# Fitting an antibody to a PTS transporter EIIB subunit

How can an antibody grip a surface where greasy side chains, charged groups and exposed backbone lie side by side? It must cover the nonpolar parts while compensating polar groups for the water they lose. The target here is PTS transporter subunit EIIB from Motilimonas.

Target sequence: MIKQLATETIALLGGSDNITEIDHCITRVRIKVADYAKVDFPQLSKEYDSAVKGVVEGSVHLVVNQYKHDFTTGDIATELKALKG

Starting antibody Fv: VH: QVQLVQSGAEVKKPGSSVKVSCKASGGTFSRRIFGWVRQAPGQGLEWVGSVYPLSGTANYARKFQGRVTITADKSSNIAYMELTSLRFEDTAVYYCARVVYPPESTVNPLSTFGFDVWGQGTTVTVSS VL: QSALTQPPSASGSPGQSVTISCTGTYNDDEVYDSVSWYQQHAGKVPKLMIFEDNKRPSGVPDRFSGSKSGNTASLTVSGLQAEDEADYYCSSTDVFNDRLVFGGGTKLTVL

Co-folded model of the target and the binder:
């Protein structure tokens, strides 16, 4: 489940080569991308509670409502980092 | 009836560390966010940081980054705050508090960071 | 540094309404939303009066109301009573970083 979600997330972020940083807070997985044009925000917003640009250039925030899910932002961030290598 | 019971008062020397505990009872622990708020004598409230016990993820106020560690033990329902390299200005009452569970009418529950349940406070005195 | 500015004091007579403001100054990398208000009597722990800008927890009388417009939130205490004399703090959360800030506090005096 989480591993499959993370795999789909990388593809929707434009692939591993488009991802430069991954971190998280309690409510968000925060990702830096090289090229926003490769990011499928509409589909990410279906997989997460929301997917938006952050205020920092190249930032993408995947919003996770901790009250609705059995996974956490930490779970996703860990799996994304493992898949990115 | 949710209660947050904190460890007792501490007297510490400058340069040392303190670790305050906060035991939650009567409610859900792992899926609730717990914060630490301090109040120096005669001063206002100051947020130190928060933790989400299910993930262990913690966030800290910028001024405490590098000196504070906030953790949670899901098996015992205890949250901890450890503050290192203590200074005289760290003298304060340290509260733990739990973030309100958003009501069903809440449209965006992720913006709801109100502390509805508070511990009794732990006085930390930094004195040489 | 981000700051929530509150007046240091406010006052009113019993039965009047008093409004306490909370105005934000934010860093470029922060997006503050959700404002909460706390009441603190001398020597007591804080009590949540308003969360999510205008919502009251169970047990808080409806004469306490909150609102927000732009970067300014307001706490209004109507039908002022002697027991309302306390310190009042606003707080807000930077939703992009899950960081929280308190205002400096307002001492409300009931005349």
């Amino acid at each position: 489940m989480i591993k499959q979600l993370a795999t789909e997330t990388i593809a929707l972020l434009g692939g591993s080569d488009n991802i430069t940083e991954i971190d998280h807070c309690i409510t968000r997985v925060r990702i830096k991308v090289a090229d926003y044009a490769k990011v499928d925000f509409p589909q990410l917003s279906k997989e997460y509670d929301s997917a938006v640009k952050g205020v920092v250039e190249g930032s993408v925030h995947l919003v996770v409502n901790q009250y609705k899910h059995d996974f956490t932002t930490g779970d996703i961030a860990t799996e994304l980092k493992a898949l990115k290598g | 009836q949710v209660q947050l019971v904190q460890s007792g008062a501490e007297v510490k020397k400058p340069g040392s560390s303190v670790k305050v505990s906060c035991k939650a009872s009567g409610g859900t622990f792992s899926r609730r966010i717990f914060g630490w708020v301090r109040q120096a004598p005669g001063q206002g409230l100051e947020w130190v940081g928060s933790v989400y016990p299910l993930s262990g993820t913690a966030n800290y106020a910028r001024k405490f980054q590098g000196r504070v560690t906030i953790t949670a033990d899901k098996s015992s329902n205890i949250a901890y705050m450890e503050l290192t390299s203590l200074r005289f200005e760290d003298t304060a009452v340290y509260y733990c508090a739990r973030v309100v569970y958003p009501p069903e009418s809440t449209v965006n529950p992720l913006s709801t960071f109100g502390f509805d349940v508070w511990g009794q406070g732990t006085t930390v005195t930094v004195s040489s | 540094q981000s700051a929530l500015t509150q007046p240091p004091s406010a006052s009113g007579s019993p039965g009047q309404s008093v409004t306490i403001s909370c105005t934000g100054t934010y860093n470029d990398d922060e997006v503050y939303d959700s404002v909460s208000w706390y009441q603190q009597h001398a020597g007591k722990v804080p009590k949540l009066m308003i969360f999510e800008d205008n919502k009251r927890p169970s047990g808080v009388p409806d004469r306490f109301s909150g609102s927000k417009s732009g970067n300014t939130a307001s706490l209004t205490v109507s039908g002022l009573q002697a027991e309302d004399e306390a310190d009042y703090y606003c707080s807000s959360t930077d939703v992009f970083n899950d960081r929280l800030v308190f205002g400096g506090g307002t001492k409300l005096t009931v005349l």

Computation, not measurement, supplies every structure and every verdict on whether binding rises, falls or holds. HC and LC mark the antibody's heavy and light chains, each numbered sequentially; residues without a chain label belong to the target. Each variant is built on and compared with the template, the best design so far.

## LC p.Phe96Asp and p.Asp98His

Problem: In CDR-L3, LC Phe96 lies against Arg28, Gly54, Val55 and His61, while LC Asp98 hydrogen-bonds to Ile26 and Thr27. What follows from replacing both?

Solution: Predicted binding is greatly reduced, and no reliable pose emerges. Losing both ring packing and hydrogen bonds may be responsible, but their shares cannot be separated.

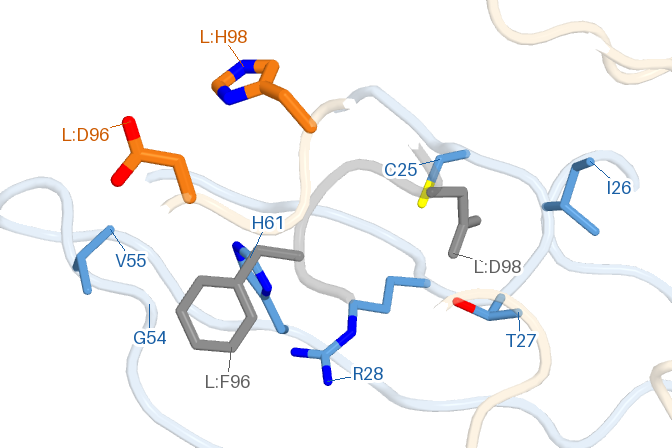
LC p.Phe96Asp and p.Asp98His overlaid on the earlier pose near Thr27, Arg28 and His61, with old side chains gray, new ones orange and target residues blue. Throughout, dashed lines are the polar contacts of just the one model drawn; some don't hold up in repeat predictions, and the text doesn't count them.

## HC p.Ser55Asp and LC p.Phe96Val

Problem: HC Ser55, in CDR-H2, rests on Thr72, and LC Phe96 spans Arg28 to His61. How do an acid and a smaller hydrophobe fare?

Solution: The variant is predicted to bind better and becomes the template. HC Asp55 hydrogen-bonds to Thr72 and the Gly74 backbone, while LC Val96 keeps only Arg28 packing and a backbone bond to Arg30. The new bonds plausibly outweigh the lost packing, though neither replacement is isolated.

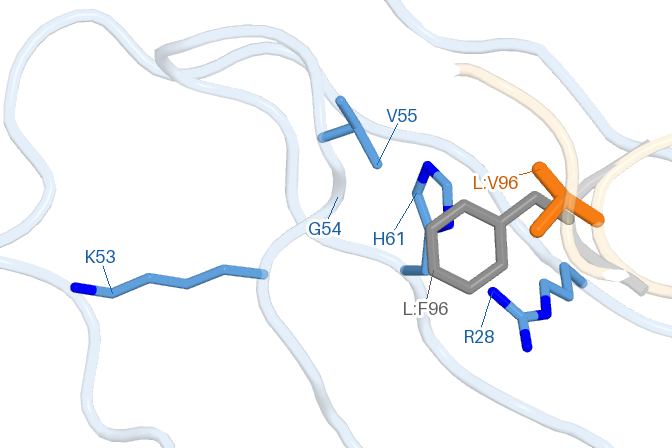
LC p.Phe96Val beside Arg28, Val55 and His61.

## HC p.Tyr52Ser and LC p.Val96Thr

Problem: HC Tyr52 covers Ile26, Gln66 and Thr72; LC Val96 meets Arg28. What do two small hydroxyl side chains do here?

Solution: Predicted binding is improved, and both replacements carry forward. HC Ser52 still touches Ile26 and hydrogen-bonds to Gln66, while LC Thr96 packs against His61. HC Arg31, Ile33 and Leu54 gain Gln66 contacts, so removing the ring may let neighbours settle closer.

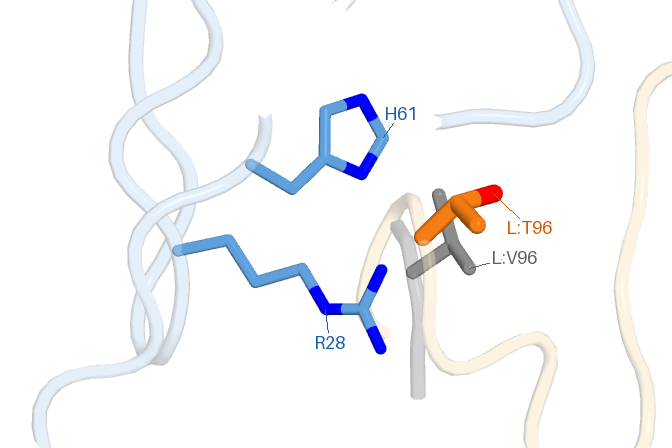
LC p.Val96Thr near Arg28 and His61.

## HC p.Ser50Ala and p.Thr57Val

Problem: HC Ser50 grazes Ile26. HC Thr57 hydrogen-bonds to His24 and nestles against His24, Cys25 and Ile26. Do their hydroxyls matter?

Solution: This pair is predicted to bind far worse, without a dependable pose. Valine matches threonine's shape but cannot make the His24 bond, a possible cause alongside the alanine.

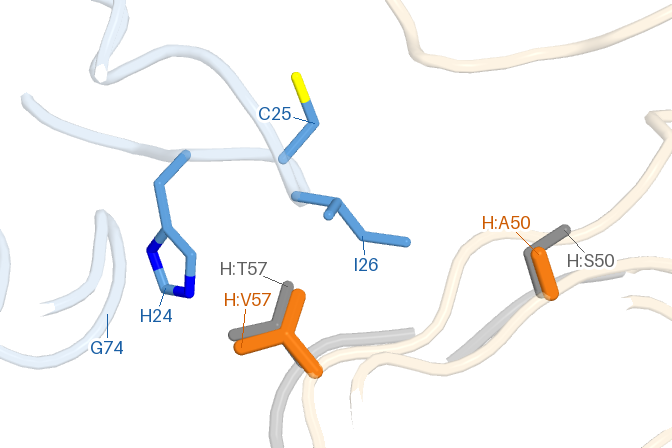
HC p.Thr57Val and p.Ser50Ala near His24, Cys25 and Ile26.

## HC p.Leu54Asn and p.Asn59Ser

Problem: HC Leu54 touches Gln66 and Thr72. HC Asn59 packs against Cys25 and Ile26 and bonds to the latter's backbone. How does this pair fare?

Solution: Predicted binding is sharply reduced. HC Asn54 retains only Thr72, and HC Ser59 hardly reaches Ile26. Thinner packing and the missing hydrogen bond probably both cost something.

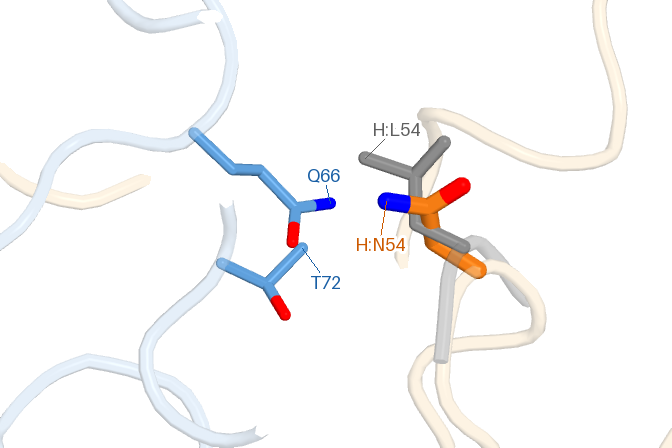
HC p.Leu54Asn beside Gln66 and Thr72.

## HC p.Asp55Ser and LC p.Thr96Phe

Problem: HC Asp55 bonds to Thr72 and Gly74 but sits near the like-charged Asp75; LC Thr96 touches His61. What if both starting residues return?

Solution: The variant is predicted to bind much worse, and its placement is uncertain. The aspartate's bonds may be worth more than any repulsion, although the returning ring could also contribute.

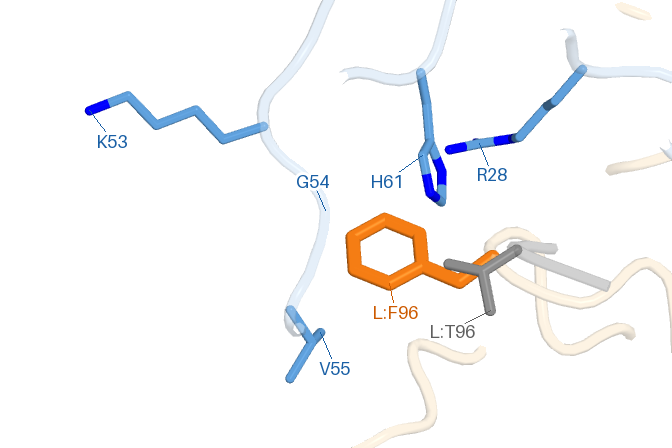
LC p.Thr96Phe near Arg28, Val55 and His61.

## HC p.Asn59Phe and LC p.Asn97Ile

Problem: HC Asn59 hydrogen-bonds to the Ile26 backbone, and LC Asn97 to Arg30. Can hydrophobes stand in?

Solution: Predicted binding is heavily reduced. HC Phe59 touches only Cys25, LC Ile97 finds no lasting partner, and LC Asp98 loses its bond to the Thr27 backbone. Nonpolar bulk apparently cannot substitute for this polar network.

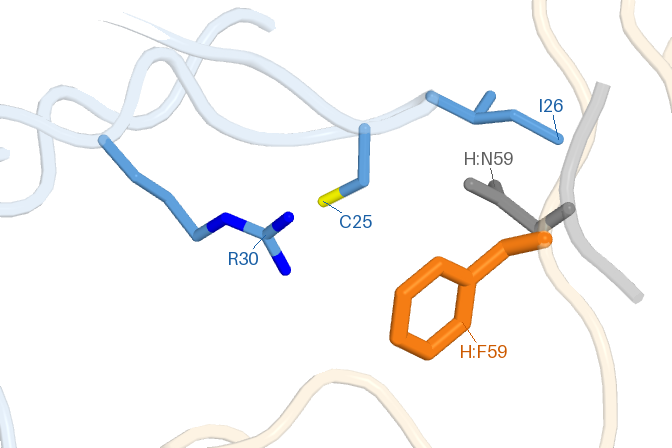
HC p.Asn59Phe near Cys25, Ile26 and Arg30.

## HC p.Ile33Tyr and p.Thr57Val

Problem: HC Ile33, in CDR-H1, contacts Ile26 and Gln66, while HC Thr57 bonds to His24. What do tyrosine and valine bring?

Solution: No credible pose results, and predicted binding is greatly reduced. Tyrosine may crowd Ile26. Both variants containing HC Val57 fare badly, which casts suspicion on it without isolating it.

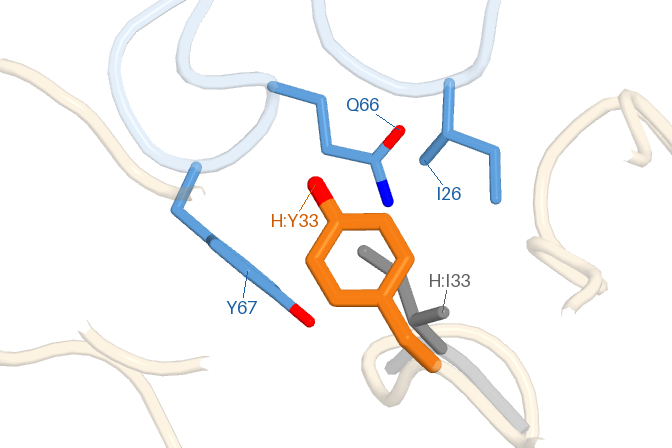
HC p.Ile33Tyr near Ile26, Gln66 and Tyr67.

## LC p.Thr96Glu

Problem: LC Thr96 touches His61 and bonds to Arg30 through its backbone. How does a longer, acidic side chain fit?

Solution: Predicted binding is improved, making this the template. LC Glu96 keeps those contacts, forms a salt bridge with Arg28, packs against Gly54 and Val55, and hydrogen-bonds to the Val55 backbone. Charge combined with reach probably explains the gain; the shorter aspartate appears only alongside LC His98, so cannot be compared directly.

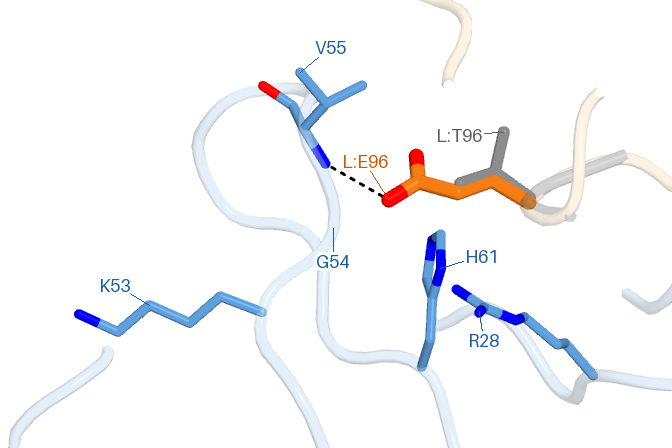
LC p.Thr96Glu among Arg28, Gly54, Val55 and His61.

## LC p.Asp98Gly

Problem: LC Asp98 packs against Cys25 and Thr27, bonding to the Thr27 side chain and the backbones of Ile26 and Thr27. What happens without its side chain?

Solution: The design is predicted to bind worse. Glycine only brushes Cys25, and LC Asn97 loses its Arg30 bond. A new bond from LC Glu96 to His61 seemingly cannot make up for the missing carboxylate.

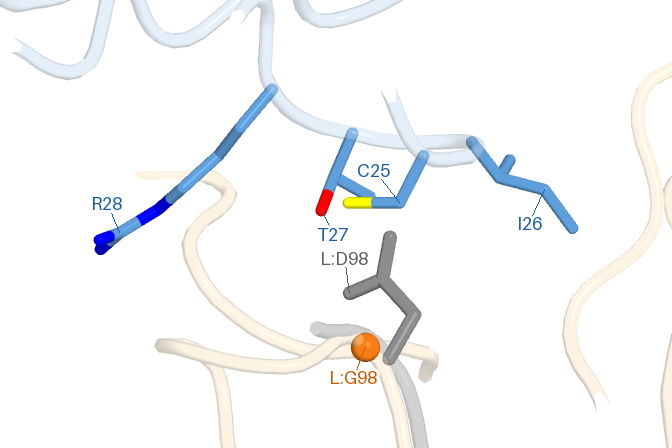
LC p.Asp98Gly beside Cys25, Ile26 and Thr27.

## LC p.Asp29Ser

Problem: LC Asp29, in CDR-L1, only skims Val55 and Val56. How does serine compare?

Solution: Predicted binding is strongly reduced. Serine still skims Val55, so the contacts do not explain the drop. Loop shape or overall charge might be involved.

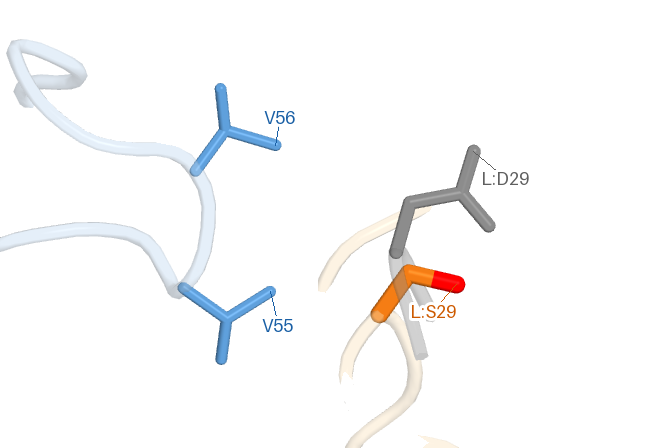
LC p.Asp29Ser near Val55 and Val56.

## LC p.Glu30Leu

Problem: LC Glu30 makes glancing contact with Val55. Does leucine suit that neighbour?

Solution: This variant is predicted to bind far worse. Leucine makes no stable contact, while LC Val31 loses Val55 and HC Leu110 loses Thr27. The effect may be indirect, through a shift in the interface.

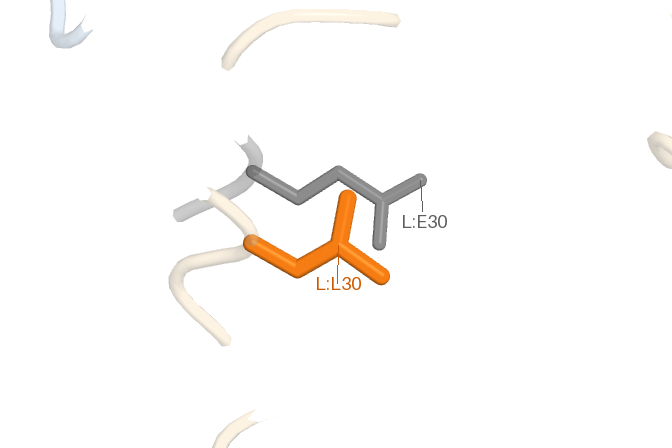
LC p.Glu30Leu, with no target residue close enough to draw.

## HC p.Pro102Glu

Problem: HC Pro102, in CDR-H3, leans on Tyr67. What does glutamate change?

Solution: Predicted binding is essentially unchanged, and the template stays. Glutamate has no persistent partner, suggesting that the proline's contact contributes little.

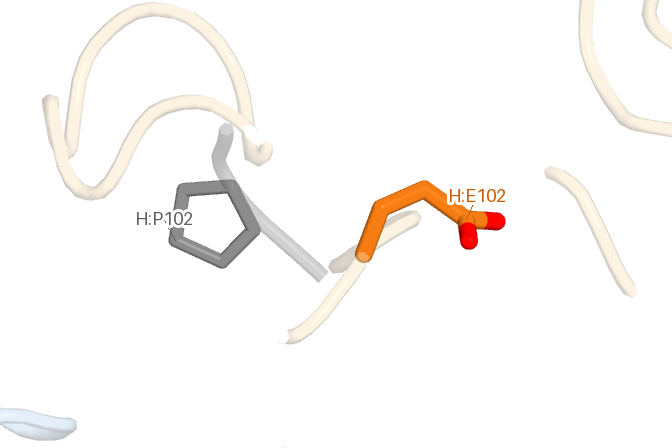
HC p.Pro102Glu, with the old binder overlaid on the new pose and no target residue close enough to draw.

## HC p.Leu54Phe and p.Tyr101Trp

Problem: HC Leu54 meets Gln66 and Thr72, and HC Tyr101 meets Tyr67. What do larger side chains do?

Solution: Predicted binding is steeply reduced. HC Trp101 keeps Tyr67, but HC Phe54 trades Gln66 for Asp70, and HC Arg31 loses its backbone bond to Tyr67. Either ring might disturb the fit.

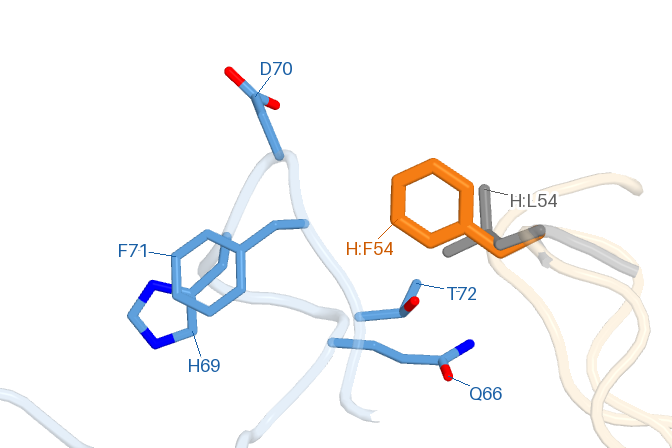
HC p.Leu54Phe near Gln66, Asp70 and Thr72.

## HC p.Pro102Arg and p.Leu110Phe

Problem: HC Pro102 touches Tyr67, while HC Leu110 contacts Thr27, Asn65, Gln66 and Tyr67. How do arginine and phenylalanine fare?

Solution: Predicted binding is about unchanged, so neither is kept. HC Arg102 holds no steady contact, and HC Phe110 lies against Thr27, Arg28 and Val63. One hydrophobic patch seems to substitute for another.

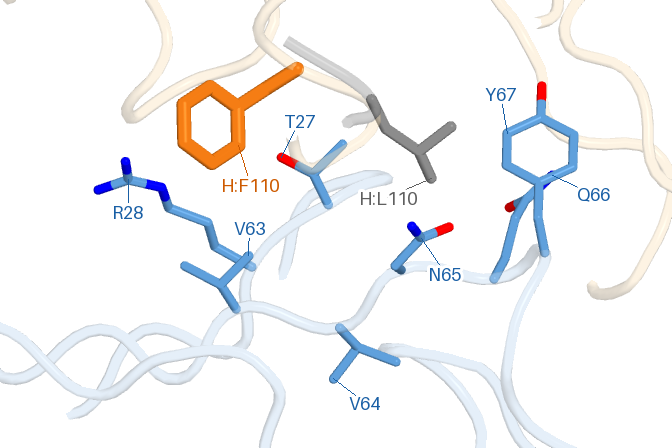
HC p.Leu110Phe near Thr27, Arg28, Val63 and Tyr67.

## LC p.Glu96Phe

Problem: LC Glu96 pairs with Arg28 and bonds to the Val55 backbone. How does the original ring compare?

Solution: The variant is predicted to bind worse. Phenylalanine covers Arg28, Gly54, Val55 and His61 but makes neither polar link, suggesting that glutamate's advantage lies in its carboxylate.

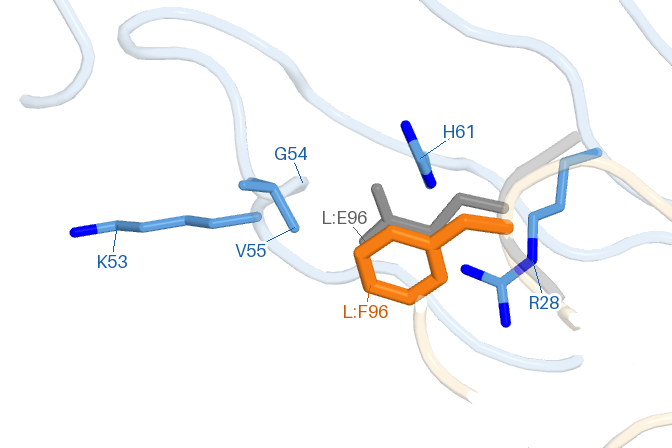
LC p.Glu96Phe among Arg28, Gly54, Val55 and His61.

## HC p.Asp55Phe

Problem: HC Asp55 bonds to Thr72 and Gly74, close to Asp75. What does an uncharged ring do there?

Solution: Predicted binding is severely reduced, with no trustworthy pose. Phenylalanine removes the like charge but cannot accept those hydrogen bonds, and it may be too bulky.

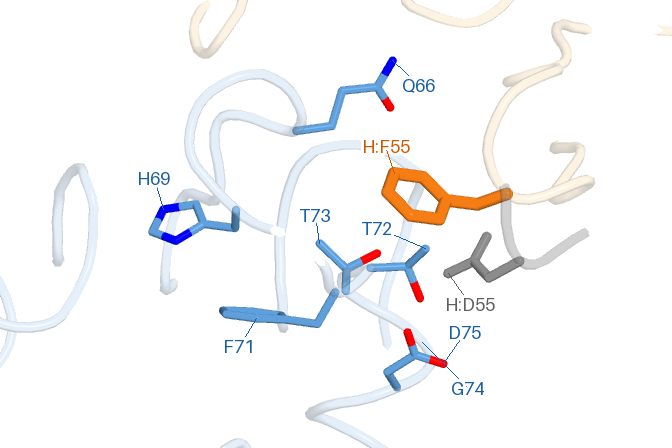
HC p.Asp55Phe near Thr72, Gly74 and Asp75.

## What this target wants

The best design carries HC p.Tyr52Ser, HC p.Ser55Asp and LC p.Phe96Glu. It has a confidently modelled interface and is predicted to bind far better than the starting antibody.

Final sequence: VH: QVQLVQSGAEVKKPGSSVKVSCKASGGTFSRRIFGWVRQAPGQGLEWVGSVSPLDGTANYARKFQGRVTITADKSSNIAYMELTSLRFEDTAVYYCARVVYPPESTVNPLSTFGFDVWGQGTTVTVSS VL: QSALTQPPSASGSPGQSVTISCTGTYNDDEVYDSVSWYQQHAGKVPKLMIFEDNKRPSGVPDRFSGSKSGNTASLTVSGLQAEDEADYYCSSTDVENDRLVFGGGTKLTVL

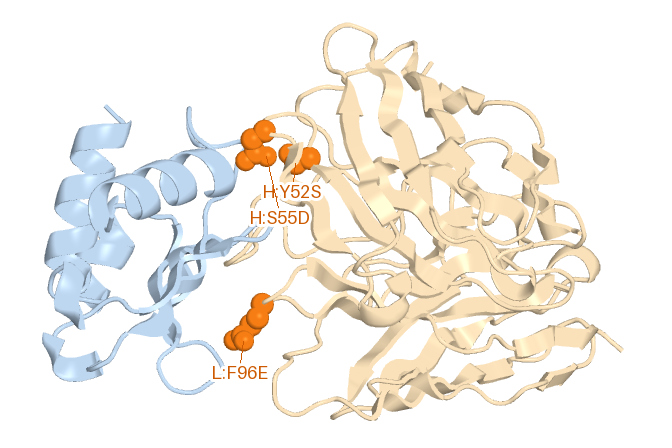
The final complex, with the target pale blue, the binder pale orange and side chains differing from the start as orange spheres.

The predictions favor three well-placed carboxylates: LC Glu96 at Arg28 and Val55, LC Asp98 at Ile26 and Thr27, and HC Asp55 at Thr72 and Gly74. On evidence from paired replacements, they also favor compact hydrogen-bonding residues: HC Ser52 for Gln66, HC Thr57 for His24, HC Asn59 for Ile26 and LC Asn97 for Arg30. Medium-sized hydrophobes at HC 33 and 54 supply packing, while HC 102 and probably HC 110 allow some latitude.

They disfavor trading these hydrogen bonds for nonpolar bulk, placing large rings around CDR-H2, and removing the acids at LC 29 and 30, however slight their contacts appear.